# Mutating a minibinder against a Unionidae MD-2-related lipid-recognition domain-containing protein

Target, an MD-2-related lipid-recognition domain-containing protein from Unionidae (possibly a single domain of it): MYLKLSHLCWVIYLVTLSDAMTLGDQIKEAFAEFVLDTESFLQLDEHGKVVNCGPSNMSLTWTPKTINSKGTLTIDGYAQFPAEFQTGTILMDVKYKIFHRTMKFQVTCSMMQTYGIPVQCPVKQGQTVKGQFTIKDLSALSSIHGSIEVKILLYNNSGTQLFCGIVIADVN

Starting minibinder: SKYRAKGLVPLLIKFLKQALKEVEEAGDDDEEDAMWKEFLSPFIALLENGGPEVIIEVFNPDDEDN

This is the structural model for those sequences.
């Protein structure tokens, strides 16, 4: 059966109009999903992330990856406690430019409560804490430039390592 | 159970000021100690000048990993 060119054009037009609307909606949805996935991936690719140097379940990220004193900073984190925490010690090893300093702080669960952190004391094994810090004005950091490396460990009073994290942050 | 944990900012300031005090009490006036003071002071100022907005969420031990 032979179709005239005009009939073929009408069939193609109707198919493409119907499929183009459906295809156009699919392309728009794919673009929207691609834009959302790209923004999600750009946030993941364009964010800093702590290196988890211990066996515990924890994560910390910050956006943007390169911190700028003229911009903003958002920090997201969570930590699931692998053991009880009533008292403990933070060990910090900070490197900036050619300088290196180790610091040690005593920390307690009751100290967290006193400053309004909503934990029960002792913090139970398995308990998860999530936090978000949003800093809208970084201008105080205008004198800080380059790479900052911080290793942070938390031990409880039984000597159990609760968390180990390495932060490498670039400040512009 | 989400909380605005504004008290976390004073805790961070306390720790940073403790670190700064330890440098001052070391009694060294060498170039390294001066640089650590110059490093820490901007972060203390950052927290004191309107500080971060902080939201903390605490989950019970019975919850699955979240």
């Amino acid at each position: 059966m032979y179709l005239k060119l005009s009939h073929l054009c009408w069939v193609i037009y109707l198919v493409t109009l119907s499929d183009a609307m459906t295809l156009g909606d699919q392309i728009k949805e794919a673009f929207a999903e691609f834009v959302l996935d790209t923004e999600s991936f750009l946030q993941l690719d364009e964010h800093g992330k702590v290196v988890n140097c211990g066996p515990s379940n924890m994560s910390l990220t910050w956006t943007p990856k390169t911190i700028n004193s003229k911009g903003t900073l958002t920090i997201d984190g969570y930590a699931q406690f692998p053991a009880e925490f009533q008292t403990g010690t933070i060990l910090m090893d900070v490197k900036y430019k050619i300088f290196h300093r180790t610091m040690k702080f005593q920390v307690t669960c009751s100290m967290m409560q006193t400053y309004g952190i909503p934990v029960q004391c002792p913090v139970k094994q398995g308990q998860t804490v999530k936090g978000q810090f949003t800093i809208k004005d970084l201008s105080a950091l205008s004198s800080i430039h380059g790479s900052i490396e911080v290793k942070i460990l938390l031990y409880n009073n039984s000597g159990t390592q609760l968390f180990c994290g390495i932060v490498i942050a670039d400040v512009n | 159970s989400k909380y605005r944990a504004k008290g976390l900012v004073p805790l961070l300031i306390k720790f940073l000021k403790q670190a700064l005090k330890e440098v001052e009490e070391a009694g060294d006036d060498d170039e390294e100690d001066a640089m650590w003071k110059e490093f820490l002071s901007p972060f203390i100022a950052l927290l004191e000048n309107g500080g971060p907005e902080v939201i903390i969420e605490v989950f019970n031990p019975d919850d699955e990993d979240n």

Every structure and binding effect described here is a computational prediction, not a measurement.

## Round 1: W36Y + I56L

W36Y + I56L is predicted to impair binding severely. In the starting design, our first reference, binder Trp36 on helix 2 lies against target Val94, Phe99, His100 and Arg101, while Ile56 on the binder's strand touches target Ile117. Both substitutions look conservative, but the variant cannot be placed reliably on the target, so we cannot tell which is responsible. Neither is kept.

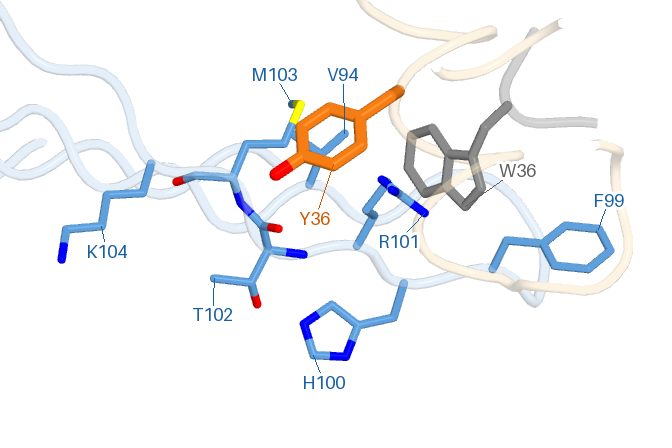
W36Y overlaid on the reference pose near target Val94, Phe99, His100 and Arg101, with the old side chain gray, the new one orange and target residues blue. Here and below, any dashes link polar atoms that lie close in one sampled model; only those that persist from model to model count as bonds in the text.

## Round 2: V23E + D33S

With V23E + D33S, predicted binding is essentially unchanged. On binder helix 1, Val23 merely rests against target Arg101, whereas Glu23 forms a salt bridge with it. On helix 2, however, serine gives up the bridge Asp33 made to that same arginine. Gain and loss plausibly cancel, and the reference stands.

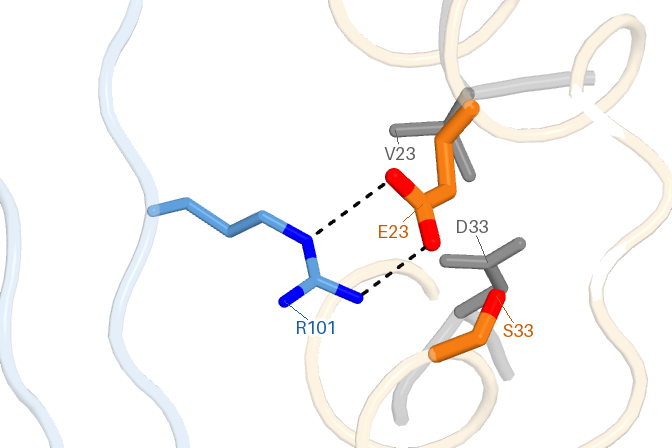
V23E + D33S beside target Arg101.

## Round 3: F15V + F43Y + E53R

F15V + F43Y + E53R is predicted to impair binding badly and is discarded. Binder Phe15 normally covers target Phe105 and Val107, binder Phe43 meets target Leu141 and Ile144, and the binder's strand pairs at Glu53 with the backbone of target Thr134. The variant has no convincing bound structure. Shrinking one ring, adding a hydroxyl among hydrophobic residues and reversing a charge could each contribute.

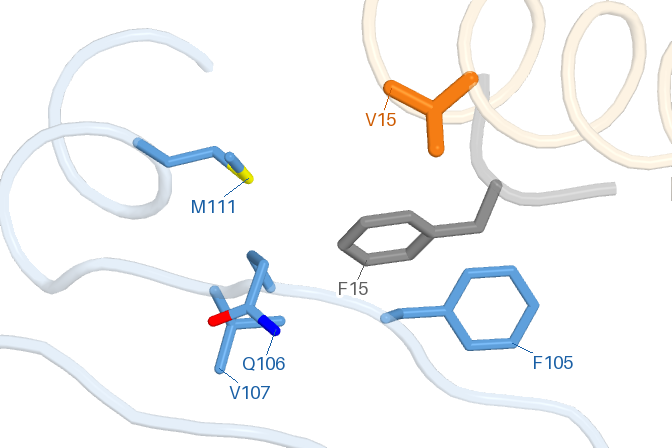
F15V overlaid on the reference pose near target Phe105, Val107 and Met111.

## Round 4: W36F + P52V

W36F + P52V is predicted to improve binding. The binder's smaller Phe36 keeps target Phe99 and Arg101, leaves Val94 and His100, and reaches Met103. Nearby, binder Phe39 picks up target Phe99 and binder Phe43 picks up target Ile148, as though helix 2 had settled differently. Binder Val52 retains target Ile135 but loses Phe133; valine generally suits a strand better than proline does. Either mutation could account for the gain, and both enter the new reference.

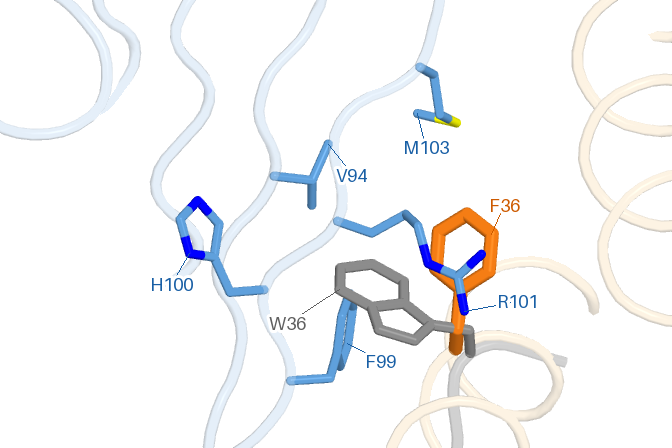
W36F among target Val94, Phe99, His100, Arg101 and Met103.

## Round 5: M35L + N60Q

M35L + N60Q leaves predicted binding about where it was. Binder Met35 stretches along the target's Lys97, Ile98 and Phe99, while the shorter, branched leucine touches only Ile98. In the loop after the binder's strand, Gln60 loses the hydrogen bond Asn60 made to target Gln127. These contacts seem to be worth little here, and the reference is unchanged.

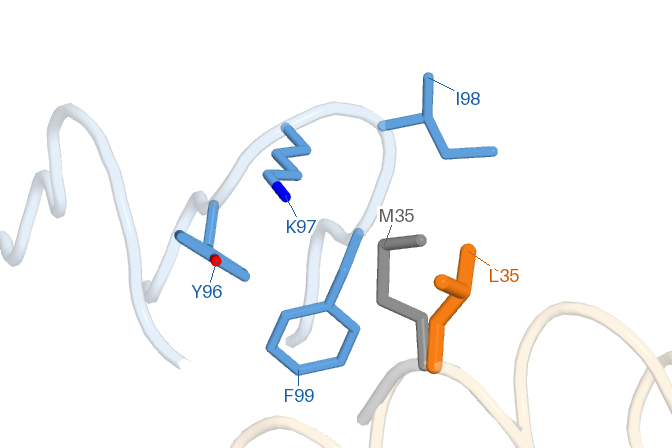
M35L beside target Tyr96, Lys97, Ile98 and Phe99.

## Round 6: L11D + F43A

The prediction for L11D + F43A is a drastic loss of binding. Binder Leu11 sits against target Met111 and Tyr115, and binder Phe43 against target Leu141, Ile144 and Ile148. The variant finds no dependable pose and is dropped. A carboxylate on one hydrophobic surface and a gap at the other are both plausible causes.

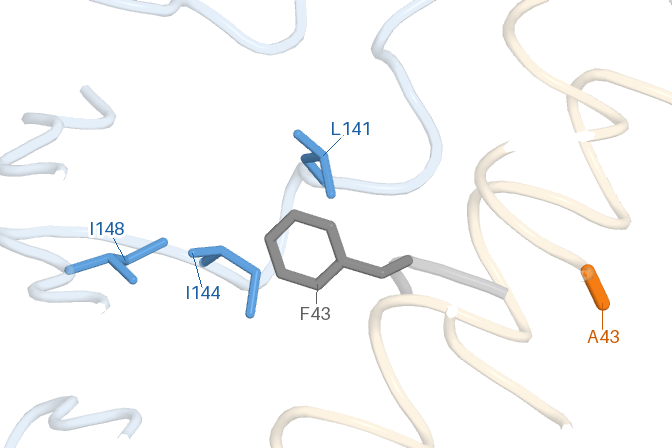
F43A overlaid on the reference pose near target Leu141, Ile144 and Ile148.

## Round 7: D33N + A45F + E57L

D33N + A45F + E57L is predicted to impair binding sharply, and the reference stays. Asparagine removes the charge that binder Asp33 offers target Arg101. Phenylalanine adds bulk on helix 2 where binder Ala45 only grazes target Ala140, and leucine replaces binder Glu57, whose backbone pairs with target Lys130. With no trustworthy model of the complex, the cause remains open, although losing the Asp33 bridge was tolerated in round 2 when Glu23 replaced it.

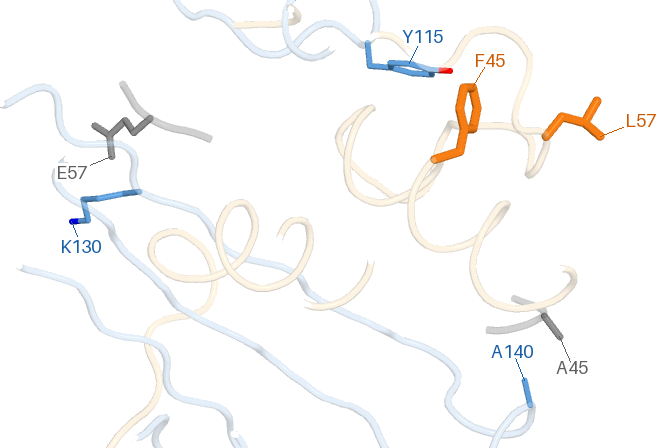
E57L and A45F overlaid on the reference pose, with target Tyr115, Lys130 and Ala140.

## Round 8: V23E + P42S

For V23E + P42S, the models predict improved binding. Binder Val23 hardly reaches target Arg101, but Glu23 makes a salt bridge to it. Binder Glu32 also bridges to the arginine, while Asp33 lets go. Binder Ser42 keeps the proline's contact with target Ile144 and loses Leu141; removing a proline may also relax helix 2. Since V23E brought no net gain alongside D33S, I would not credit it alone. The pair becomes part of the reference.

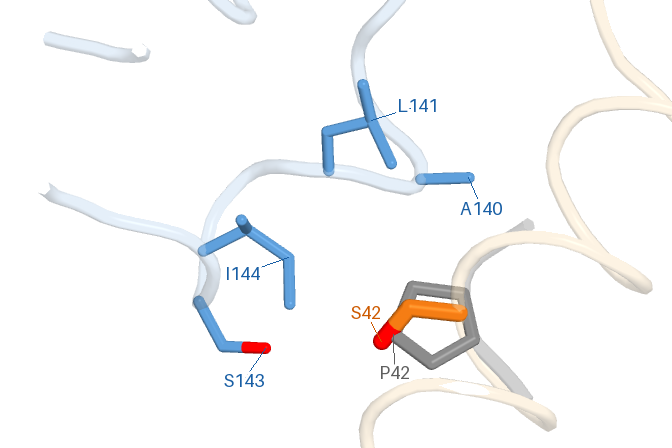
P42S beside target Ala140, Leu141, Ser143 and Ile144.

## Round 9: E38T + F39N + E64V

E38T + F39N + E64V is predicted to impair binding heavily, so it is set aside. Binder Glu38 only brushes target Ser143, and Glu64 in the binder's tail has no lasting contact. Binder Phe39, by contrast, nestles among target Val94, Tyr96, Phe99 and Ile148. The variant's placement is uncertain, but a small polar amide in that hydrophobic cluster is the natural suspect.

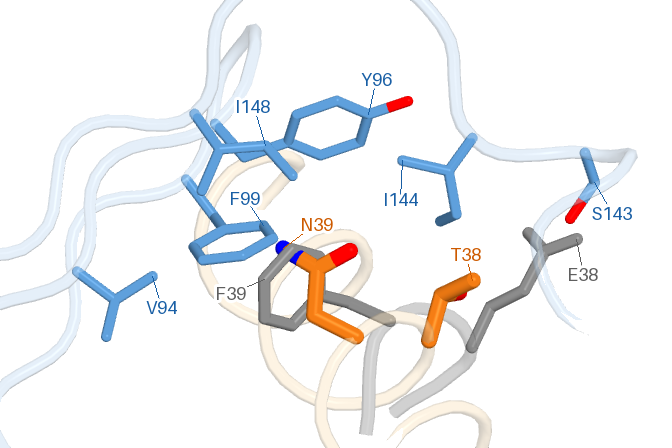
F39N and E38T overlaid on the reference pose near target Val94, Tyr96, Phe99, Ser143 and Ile148.

## Round 10: E23K + E57L

E23K + E57L is predicted to impair binding. Binder Lys23 replaces a salt bridge with a positive charge close to target Arg101, though binder Asp33 resumes its own bridge. Binder Leu57 keeps the backbone hydrogen bond to target Lys130, which needs no particular side chain. Repulsion is the simpler explanation, but a cost from the leucine is not excluded. We keep the reference.

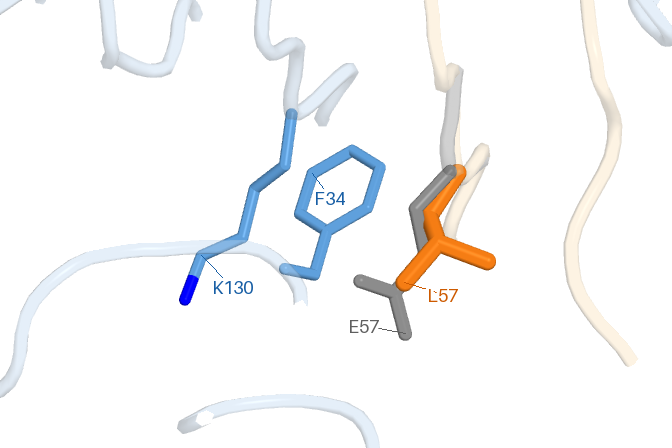
E57L with target Phe34 and Lys130.

## Round 11: F15A + L46F

Predicted binding falls steeply with F15A + L46F, and neither is retained. Alanine strips away the ring that binder Phe15 lays on target Phe105. Binder Leu46 fits among target Ile135, Leu138, Ala140 and Leu141, where phenylalanine may be too bulky. No reliable pose emerges to separate these effects, but as in round 3, a smaller residue 15 accompanies a large loss.

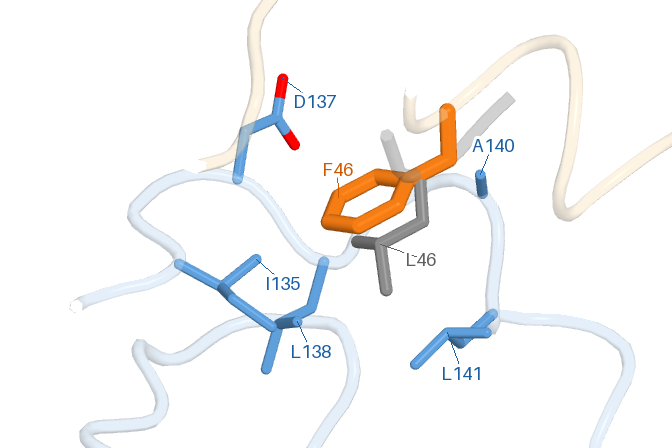
L46F among target Ile135, Asp137, Leu138, Ala140 and Leu141.

## Round 12: F36V + F39I

F36V + F39I is predicted to impair binding and goes no further. Binder Val36 still touches target Phe99 and Arg101 but falls short of Met103. Binder Ile39 keeps target Tyr96 and Phe99 while losing Val94 and Ile148. Binder Leu40 now reaches target Met103, evidently without making up the difference. Hydrophobicity alone seems insufficient: the β-branched side chains lack the rings' reach and are less comfortable in a helix.

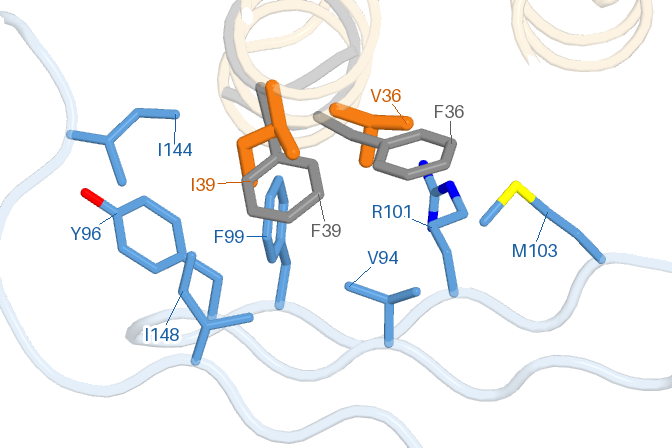
F39I and F36V against target Val94, Tyr96, Phe99, Arg101, Met103 and Ile148.

## Round 13: L11Y + F39L

With L11Y + F39L, binding is predicted to be impaired, so the reference holds. Binder Leu39 retains only target Tyr96, giving up Val94, Phe99 and Ile148. Binder Tyr11 touches target Tyr115 as leucine did, but further along helix 1, Leu12 loses target Phe133 and Ala19 loses target Met103 and Phe105. A displaced helix and an underfilled site at position 39 could both matter.

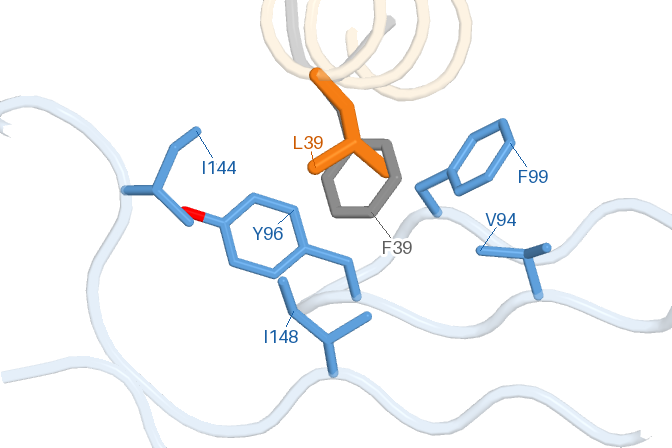
F39L among target Val94, Tyr96, Phe99, Ile144 and Ile148.

## Round 14: Y3V + F59R

Y3V + F59R makes no appreciable difference to predicted binding. Near the binder's N-terminus, valine touches target Pro118 just as tyrosine did. At the end of the binder's strand, Arg59 loses the ring's packing against target Thr128 and Lys130 but preserves the backbone hydrogen bond to Thr128. The main chain appears to matter more here than the side chain. Neither mutation is carried forward.

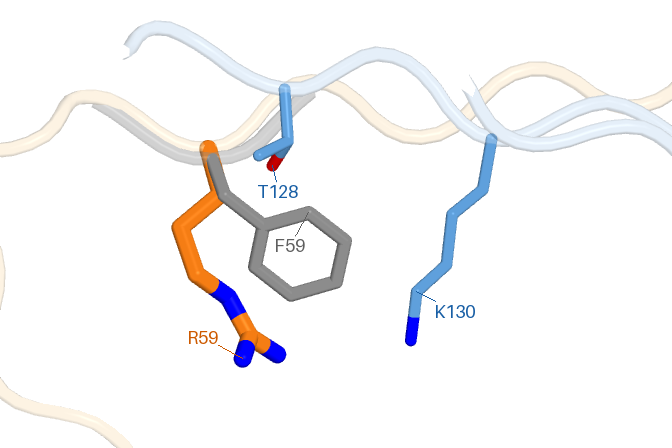
F59R beside target Thr128 and Lys130.

## Round 15: F36Y + F59K

F36Y + F59K is predicted to leave binding much the same, and is not adopted. Binder Tyr36 keeps target Phe99 and Arg101 but loses Met103. Binder Lys59 gives up the ring's packing, keeps its backbone pairing with target Thr128 and adds a hydrogen bond to target Gln127. Tyrosine can therefore be accommodated at position 36, suggesting that round 1's loss involved I56L or the earlier sequence background.

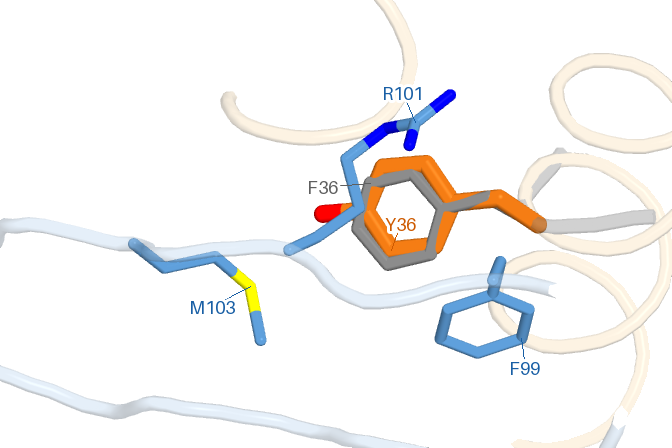
F36Y beside target Phe99, Arg101 and Met103.

## Round 16: E32L + G50N

E32L + G50N is predicted to impair binding greatly. Binder Leu32 still lies against target Ile98 and Phe99, but loses glutamate's salt bridge to target Arg101 and hydrogen bond to the target's His100 backbone. In the loop before the binder's strand, Asn50 hydrogen-bonds to the backbone of target Lys136 and Asp137, as glycine did, and adds packing on Ile135 and Asp137. The lost polar contacts are a likely cost, though replacing glycine could also strain the loop. Both are rejected.

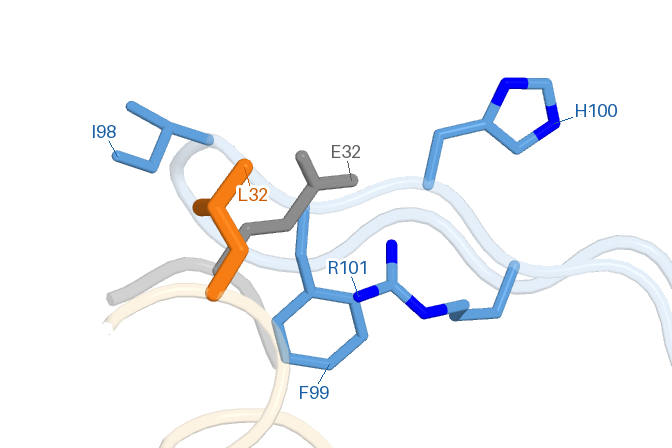
E32L beside target Ile98, Phe99, His100 and Arg101.

## Round 17: P10D + M35L + N60Q

P10D + M35L + N60Q is predicted to improve binding, and all three are kept. Binder Asp10 rests against target Tyr115, where proline had no steady contact in the reference. Binder Leu35 keeps target Tyr96, Lys97 and Phe99 but loses Ile98, and binder Gln60, like the asparagine, scarcely touches target Gln127. Binder Asp33 rejoins Glu23 and Glu32 at target Arg101, and binder Glu38 hydrogen-bonds to target Ser143.

M35L + N60Q was neutral in round 5, which points toward P10D; aspartate is generally comfortable near the start of a helix. The background has changed since then, however, so that attribution is tentative.

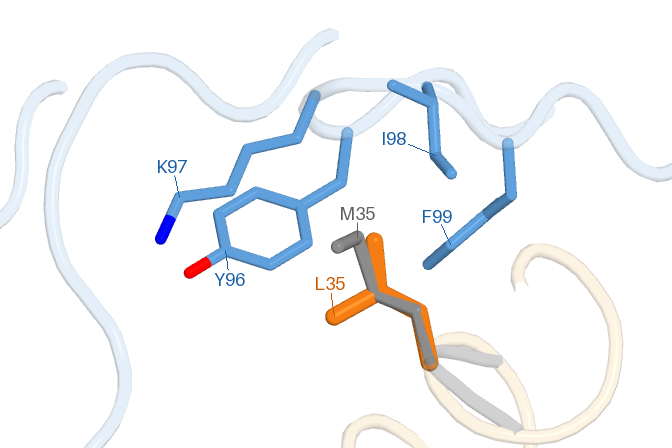
M35L against target Tyr96, Lys97, Ile98 and Phe99.

## The final design

The best design comes from round 17 and carries P10D + V23E + M35L + W36F + P42S + P52V + N60Q. It is predicted to bind far better than the starting design, with a confidently modelled interface.

Final sequence: SKYRAKGLVDLLIKFLKQALKEEEEAGDDDEEDALFKEFLSSFIALLENGGVEVIIEVFQPDDEDN

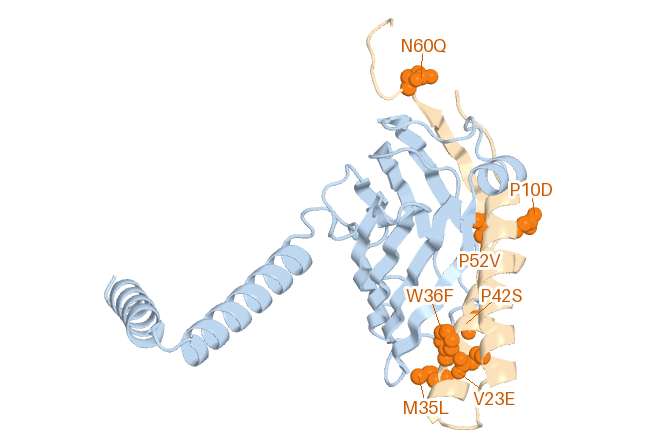
The final complex, with the target pale blue, the binder pale orange and side chains that differ from the start shown as orange spheres.

## What this target wants from a binder

The predictions favor well-fitted hydrophobic side chains on both helices, though mutations always came in groups, so individual assignments are inferences. On binder helix 2, they favor Phe39 against target Val94, Tyr96, Phe99 and Ile148; phenylalanine, or possibly tyrosine, at 36 beside target Phe99 and Arg101; Phe43 against target Leu141 and Ile148; and Leu46 by target Ile135 and Leu138. On helix 1, they favor Leu11 against target Met111 and Tyr115, and Phe15 on target Phe105.

They also favor acidic residues at binder positions 23, 32 and 33 around target Arg101, and a binder strand whose backbone pairs with the target from Thr128 to Thr134, preceded by Gly50. Binder positions 3, 35, 59 and 60 appear more forgiving. Replacing the binder's prolines at 10, 42 and 52 accompanied each predicted gain.

The changes to avoid, on these predictions, are smaller or more polar side chains at binder positions 15, 39 and 43, charge or extra bulk at 11, a larger residue at 46, a greasy replacement for Glu32, and positive charge next to target Arg101.